# A nanobody against a BrnT family toxin, one substitution at a time

Let's begin with a phenylalanine. It sits on a strand of our target, a BrnT family toxin, and four residues of our starting nanobody gather around it.

Here is the target: MARSRFYLDRLKSTSNVHFPIEMKYQWDNNKATGNLRKHGIDFADAVSIFKDDLAITIFDERFEEERYVTIGIDALGRVLVVVYTVRGDEIRLISARKATRKEQQQYQEG

And here is the starting binder: DVQLQASGGGSVQAGGSLRLSCVASQNILGRHVSGWYRQVPGSQRERVALIDSHGILYAGSVEGRFTISRDNAKNSIYLQMNNLKPEDSAVYYCRALGNGEYWGQGTQVTVSS

Structure prediction before any mutation:
Amino acid sequence: MARSRFYLDRLKSTSNVHFPIEMKYQWDNNKATGNLRKHGIDFADAVSIFKDDLAITIFDERFEEERYVTIGIDALGRVLVVVYTVRGDEIRLISARKATRKEQQQYQEG
Amino acid sequence: DVQLQASGGGSVQAGGSLRLSCVASQNILGRHVSGWYRQVPGSQRERVALIDSHGILYAGSVEGRFTISRDNAKNSIYLQMNNLKPEDSAVYYCRALGNGEYWGQGTQVTVSS
């Protein structure tokens, strides 16, 4: 099962070398409900892809606001495509769905 | 535990060049959105350049003058800054976003007229 999102707290102190900022995962509950109905993917489960060291992330230049797409494997072994924004230490999920065959191929090739 | 180390800042006169480097402690940059941001005191960090597996994006104010590149074998990204202007003076930070968000420490760039 995916790690608790509470482990991704931003309370780390700084030193001569910056440590990674812990990320929080957030979403609109109405969008999460709609995503579950439409795609069968629970946002709370989808965040487990961010523990996948082999996940691939790209930026989505179609929008003025920074949006990112991560293709990764979740705790259930499904390859998902998750769209989100990042503001400070917060990741805000927009959608999550199973990867197409082409996207699964992209993930497998690295 | 991923660490990013930025270097290459310094002082130059307007019209000069600098090259920034950012080295990751692990082989992550090929799977992450990587790039450079800059910050002037009192302002928010602004995006300068991004690179991912599909392409590159520049801020309009630096397009044509700055070039981002990536060397996955060296776990590094670079920012070549040409024709520098005083308004490019800032602390520059490298960043990688993927299965986590990682920031390097800043490197100061100062451009005098």

Numbering runs sequentially along each chain and follows no antibody scheme. Every structure and outcome we discuss is a computed prediction, untested by experiment.

That phenylalanine is Phe59, and its binder partners are Val33 in CDR1 and Leu50, Asp52 and Leu57 in CDR2. The third binding loop, CDR3, reaches the target's Phe50, Tyr68 and Val86, among others. At each step we make one substitution in the best design so far.

## Glu101Pro

We start in CDR3, where the Glu101Pro variant looks, in prediction, like a far worse binder than the starting design. Glu101 lies against the target's Met23, but with proline the binder cannot be placed reliably. Proline restricts the backbone and removes a charge, and we cannot tell which matters here. We keep glutamate.

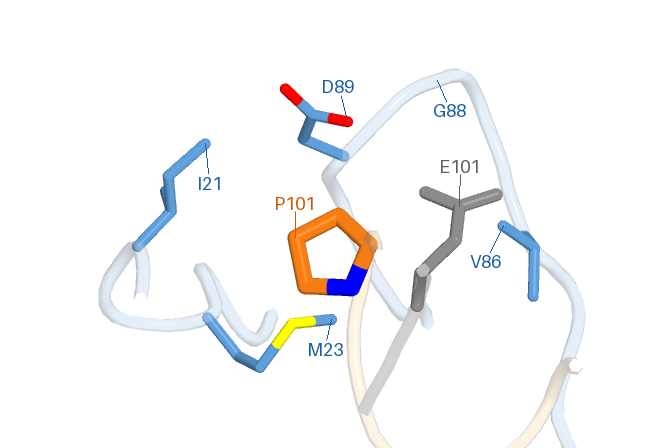
Glu101Pro is shown with the old side chain in gray, the new one in orange, and target residues including Met23 and Val86 in blue. Only one of the repeated predictions is pictured each time, with dashes for its possible hydrogen bonds; the text counts only contacts that most of the models share.

## His54Ala

With His54Ala in place in CDR2, predicted binding is about the same as for the best design so far. Histidine rests on the target's Ile58, while alanine only grazes it. The ring's packing therefore seems to contribute little. With nothing gained, histidine stays.

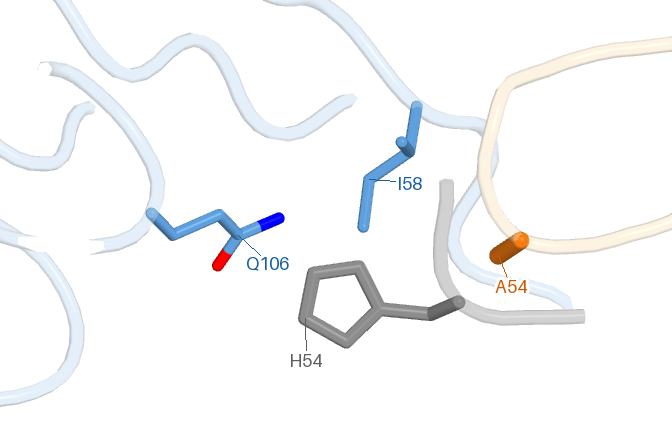
His54Ala is shown with the target's Ile58 and Gln106.

## His32Tyr

In the His32Tyr variant, altered in CDR1, the modelled association with the target is stronger than in the best design so far. Both histidine and tyrosine merely brush the target's Thr57, so the contacts do not explain the gain. We carry Tyr32 forward.

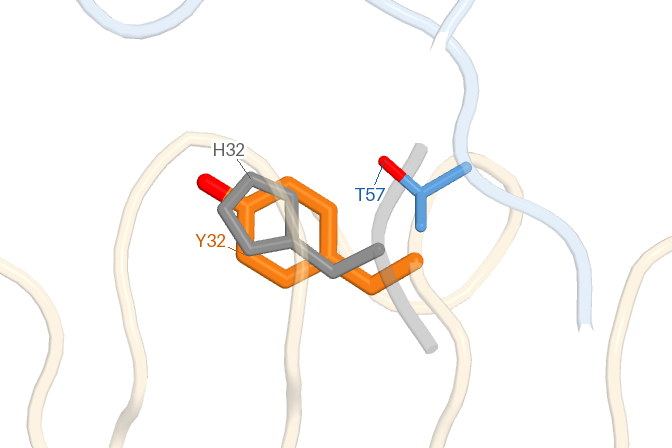
His32Tyr appears beside the target's Thr57.

## Arg31Trp

Next door in CDR1, Arg31Trp is predicted to leave us a far poorer binder than the best design so far. Arg31 lies along the target's Leu54 and Ile56 and hydrogen-bonds to the backbone of its Asp53. It also shares a main-chain hydrogen bond with the target's Thr57. With tryptophan, no dependable arrangement of the complex emerges. Perhaps a broad, rigid ring cannot follow the path of a flexible arginine. We keep Arg31.

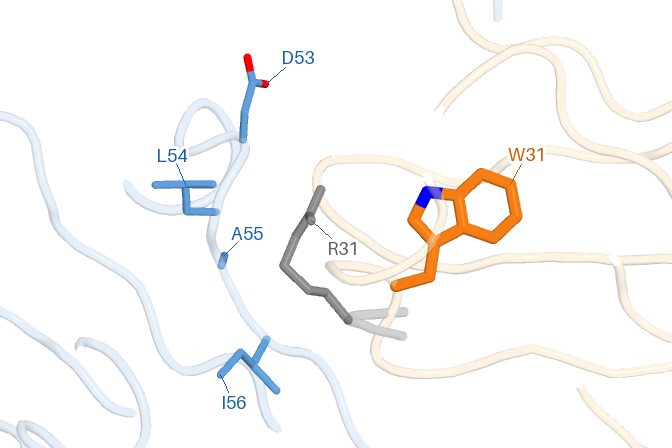
Arg31Trp is laid onto the earlier design's pose, beside target residues Asp53 through Ile56.

## Glu101Arg

For the Glu101Arg variant, back in CDR3, computed affinity falls far below that of the best design so far. Glutamate touches the target's Met23, whereas the arginine variant is too uncertainly placed for us to read its contacts. Two very different replacements now fare badly, which suggests that glutamate's charge or shape helps this loop sit on the target. Glu101 remains.

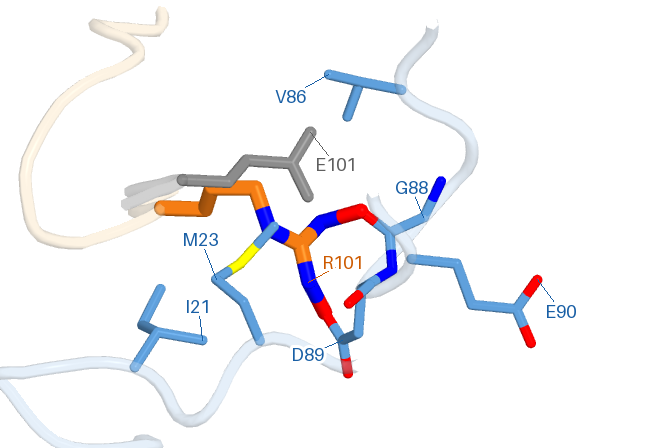
Glu101Arg is shown with target residues including Met23, Asp89 and Glu90.

## Ser53Asn

If we make Ser53Asn in CDR2, affinity is expected to stay put. Serine skims the target's Ile56 and Ile58, and asparagine skims only the first. One small polar residue replaces another at the margin of the interface, apparently with little at stake. We stay with serine.

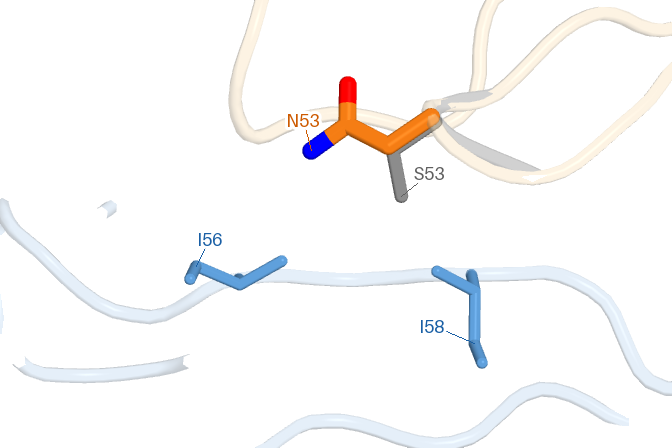
Ser53Asn appears with the target's Ile56 and Ile58.

## Tyr102Lys

At the end of CDR3, the modelled Tyr102Lys variant looks like a worse binder than the best design so far. Tyrosine sits against the target's Pro20, while lysine makes only glancing contact with its Phe19. The binder's Asn99 also leaves the target's Phe50, and the binder's Glu101 leaves the target's Met23. Aromatic rings pack well on proline, and this pairing may steady the rest of the loop. We retain Tyr102.

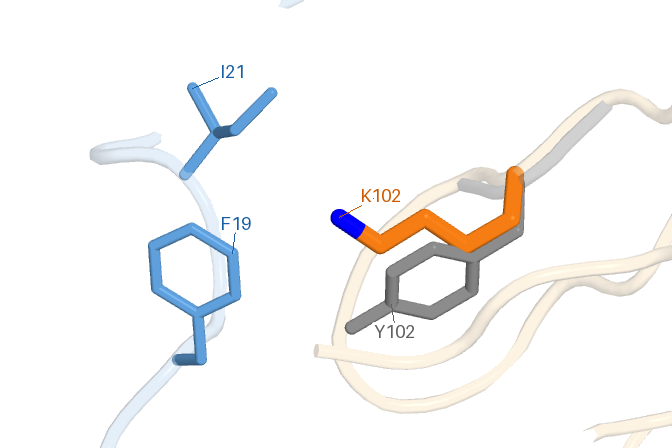
Tyr102Lys is shown near the target's Phe19 and Ile21, with the old binder laid onto the new pose.

## Gly98Leu

With Gly98Leu in CDR3, predicted binding is far weaker than for the best design so far. Glycine lies just within reach of the target's Phe50, Thr57 and Tyr84. Leucine, for all its bulk, only brushes the target's Ala55, Thr57 and Tyr84.

Elsewhere, the binder's His54 gains a hydrogen bond to the target's Gln106. But its Asn99 loses one to the target's Asp53, and its Glu101 comes away from the target's Met23. A side chain here seems to displace the loop, so we keep glycine.

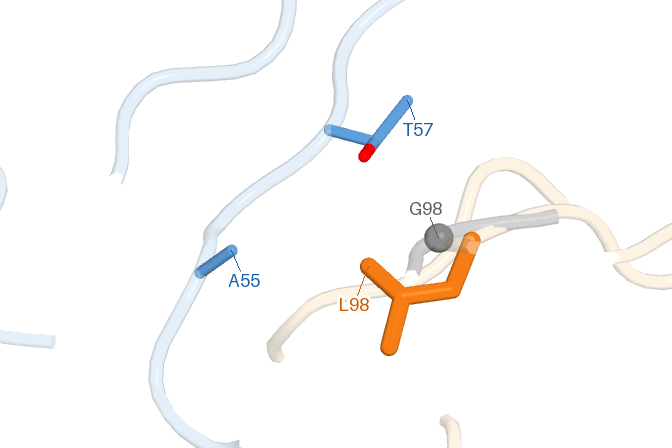
Gly98Leu is drawn with the target's Ala55 and Thr57.

## Asp52Ile

In the Asp52Ile variant, altered in CDR2, the computed hold on the target is far weaker than in the best design so far. The binder's Asp52 leans on the target's Ile58 and hydrogen-bonds to the backbone of Phe59. With isoleucine, we get no trustworthy placement. A hydrocarbon side chain cannot make that hydrogen bond, which is a plausible reason for the loss. Aspartate stays.

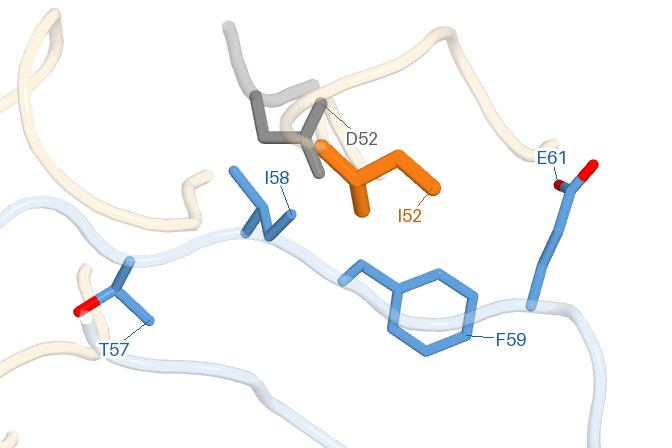
Asp52Ile is overlaid on the earlier design's pose, with the target's Thr57, Ile58, Phe59 and Glu61.

## Arg95Met

Against the best design so far, Arg95Met at the base of CDR3 is predicted to give a poorer binder. Arginine hydrogen-bonds to the target's Tyr68, and methionine finds no lasting contact. The binder's Asn99 and Glu101 also lose their packing on the target's Phe50 and Met23. Methionine is long but cannot donate a side-chain hydrogen bond, so arginine's polar tip may be what positions the loop. We keep Arg95.

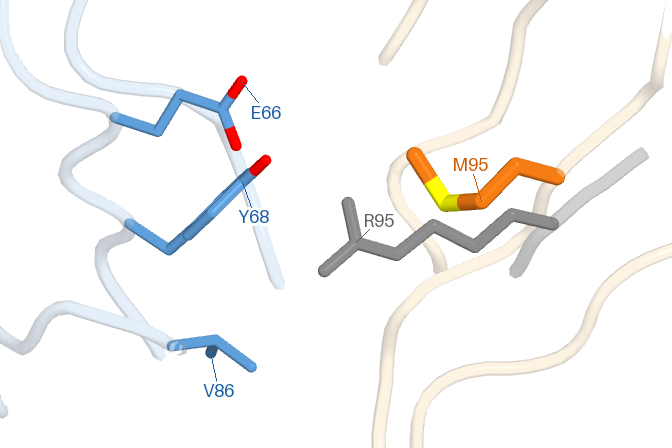
Arg95Met is shown with the target's Glu66, Tyr68 and Val86.

## Arg31Thr

For the Arg31Thr variant in CDR1, predicted affinity falls relative to the best design so far. Threonine preserves the main-chain bond with the target's Thr57 and the packing on its Ile56, but loses arginine's contacts with the target's Asp53 and Leu54. Taken with tryptophan, this suggests that the position needs both reach and flexibility. Arginine stays.

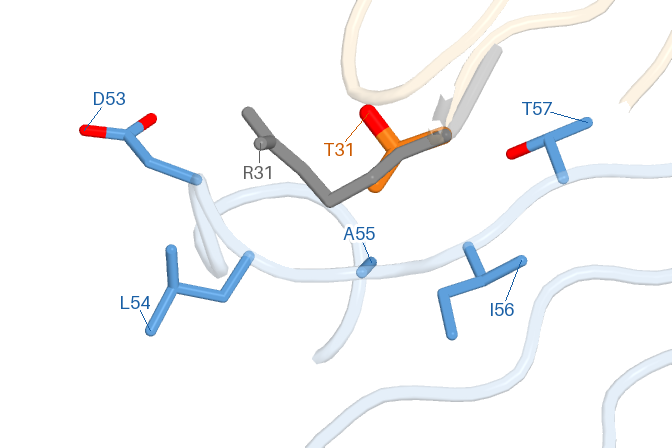
Arg31Thr appears alongside target residues Asp53 through Thr57.

## Asp52Leu

If we make Asp52Leu in CDR2, affinity is expected to decrease sharply. Aspartate has its contact with the target's Ile58 and its bond to the Phe59 backbone, while the leucine variant settles into no convincing position. Two differently shaped hydrophobic residues thus point the same way. Even among nonpolar side chains, the target's backbone seems to need a polar partner, and we keep the aspartate.

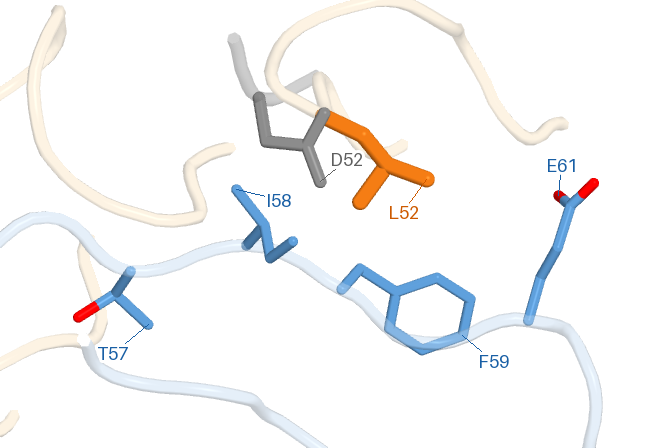
Asp52Leu is laid onto the earlier design's pose, near the target's Thr57, Ile58, Phe59 and Glu61.

## Gly98Arg

The Gly98Arg variant in CDR3 looks, as modelled, like a worse binder than the best design so far. Where glycine hardly meets the target, arginine packs against the target's Asp53 and hydrogen-bonds to the backbone of the target's own Asp52.

The binder's Arg31 and Asn99 both give up hydrogen bonds to that Asp53, bonding instead to the target backbone at Leu54 and Phe50, respectively. The binder's Glu101 also loses the target's Met23. New contacts apparently do not repay the rearrangement, and glycine stays.

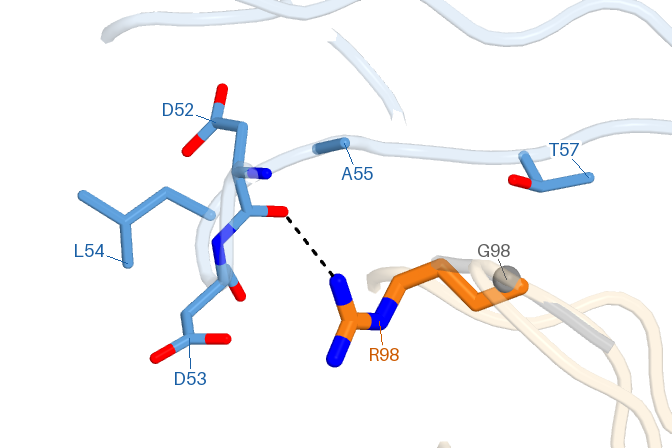
Gly98Arg is shown with target residues including Asp52, Asp53 and Leu54.

## Leu57Asn

With Leu57Asn in CDR2, predicted binding is stronger than for the best design so far. Both side chains rest on the target's Phe59, so the differences lie elsewhere. The binder's framework Tyr37 gains a hydrogen bond to the target's Tyr68, while its Arg31 stops packing against the target's Ile56. The smaller, polar residue may let the binder settle a little differently. We carry Asn57 forward with Tyr32.

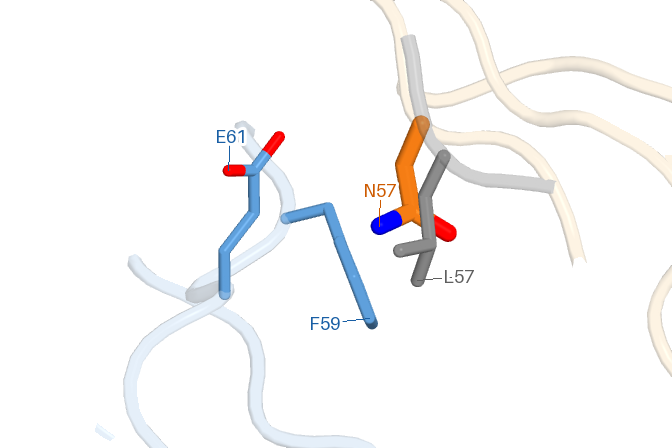
Leu57Asn is drawn beside the target's Phe59 and Glu61.

## Leu50Tyr

In the Leu50Tyr variant, also in CDR2, the modelled association is weaker than in the best design so far. Tyrosine keeps leucine's contact with the target's Phe59 and adds packing and a hydrogen bond with its Glu61. The binder even picks up contacts with the target's His18 and Ala55.

However, the binder's Asn57 comes off Phe59, and its Tyr37 loses hydrogen bonds to the target's Glu66 and Tyr68. The larger ring probably makes room for itself at their expense. We keep Leu50.

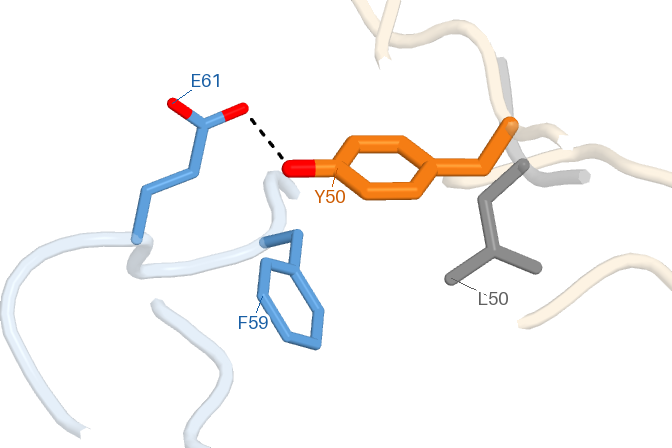
Leu50Tyr appears with the target's Phe59 and Glu61.

## His54Arg

Against the best design so far, His54Arg in CDR2 is predicted to leave binding essentially unchanged. Arginine lies on the target's Ile58, as histidine does, and adds a hydrogen bond to its Gln106. That bond may simply replace one with water. As with alanine, the position seems tolerant, and histidine stays.

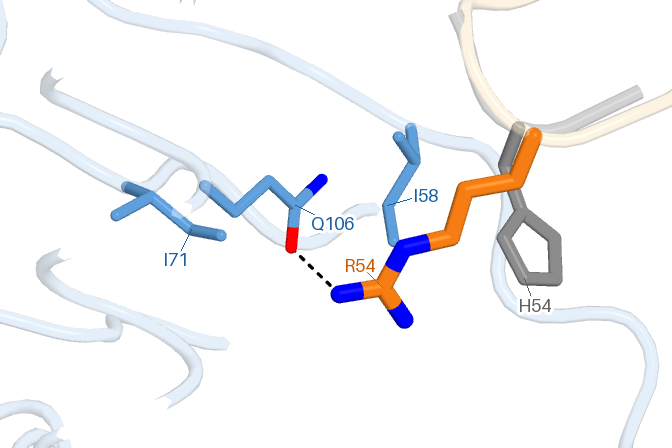
His54Arg is shown with the target's Ile58, Ile71 and Gln106.

## Asn99Pro

For the Asn99Pro variant in CDR3, computed affinity stays about level with the best design so far. Proline maintains the packing against the target's Phe50 but drops the hydrogen bond to its Asp53. Either that bond is worth little or proline's rigidity compensates. We continue with asparagine.

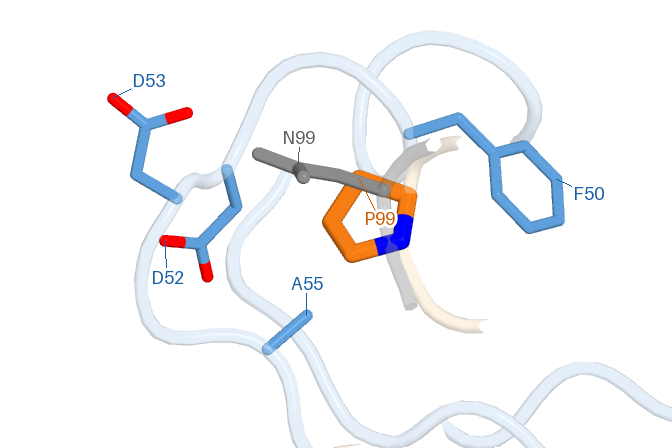
Asn99Pro is drawn with the target's Phe50, Asp52, Asp53 and Ala55.

## Gly98Leu with Asn57 present

If we make Gly98Leu in CDR3 of the design that now carries Asn57, affinity is expected to decrease. This time leucine replaces glycine's faint contacts with packing on the target's Ala55 and Ile56. The binder's Arg31 gains contact with both, and its Asn99 bonds to the backbone of the target's Phe50. These gains do not explain the loss. Possibly the loop needs a backbone shape that glycine adopts most easily, and we keep Gly98.

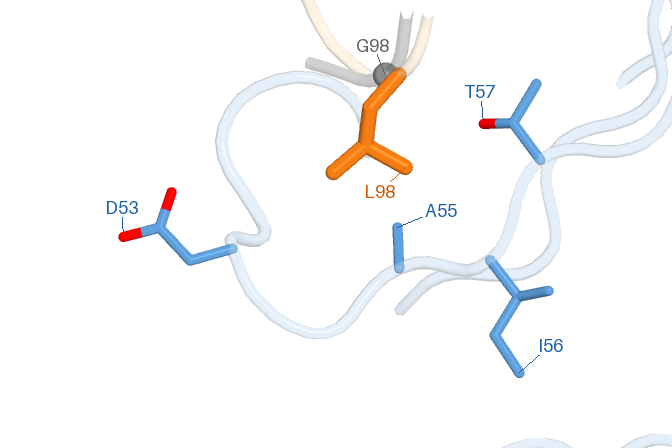
Gly98Leu appears with the target's Asp53, Ala55, Ile56 and Thr57.

## Ile56Met

The Ile56Met variant in the binder's CDR2 looks, in prediction, like neither a better nor a worse binder than the best design so far. Both side chains scarcely reach the target's Glu61, so there is probably little for the exchange to alter. Isoleucine stays.

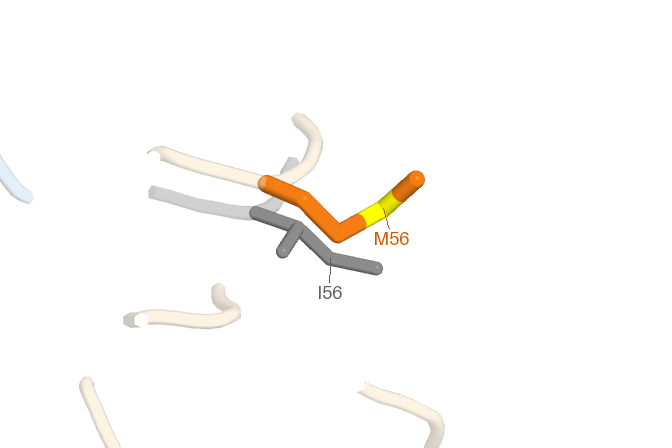
Ile56Met is shown with no target residue close enough to be drawn.

## The resulting design

The best design overall carries His32Tyr and Leu57Asn. It is predicted to bind far better than the start, though its modelled interface is only moderately certain.

Here is its sequence: DVQLQASGGGSVQAGGSLRLSCVASQNILGRYVSGWYRQVPGSQRERVALIDSHGINYAGSVEGRFTISRDNAKNSIYLQMNNLKPEDSAVYYCRALGNGEYWGQGTQVTVSS

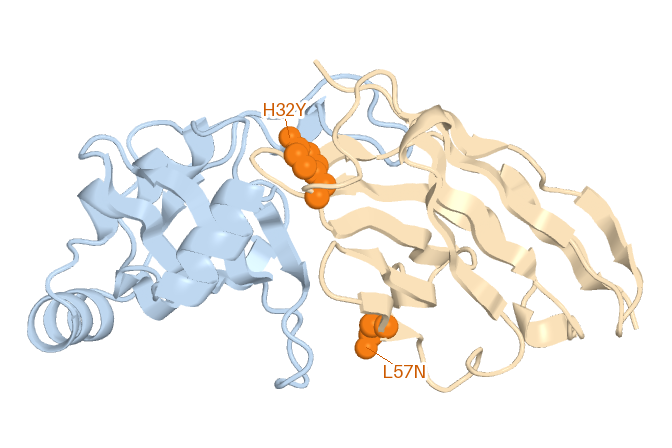
The whole final complex shows the target in pale blue and the binder in pale orange, with the Tyr32 and Asn57 side chains as orange spheres.

## What this target wants from a binder

We come back to Phe59 and its strand, where the predictions favor covering the side chains while hydrogen-bonding to the backbone. The binder's Val33, Leu50 and Asn57 supply the cover, and its Asp52 side chain and Arg31 main chain supply the bonds. Long, flexible arginine is preferred at binder position 31, asparagine over leucine at 57, and, for unclear reasons, tyrosine over histidine at 32.

Nearby, the target's Glu66 and Tyr68 meet polar binder residues: Tyr37 bonds to both, Arg47 forms a salt bridge with the first, and Arg95 bonds to the second. Of these three, we have varied only Arg95. Further along CDR3, the predictions favor glycine at 98, a tyrosine ring at 102 against the target's Pro20, and glutamate at 101, although its packing on the target's Met23 is not among the final contacts.

Binder positions 53, 54, 56 and 99 tolerate the substitutions we have seen. What the predictions disfavor is a hydrophobic residue at 52 or 95, a bulky side chain at 98, a tyrosine at 50, tryptophan or threonine at 31, proline or arginine at 101, and lysine at 102, even when the substitution brings new contacts of its own.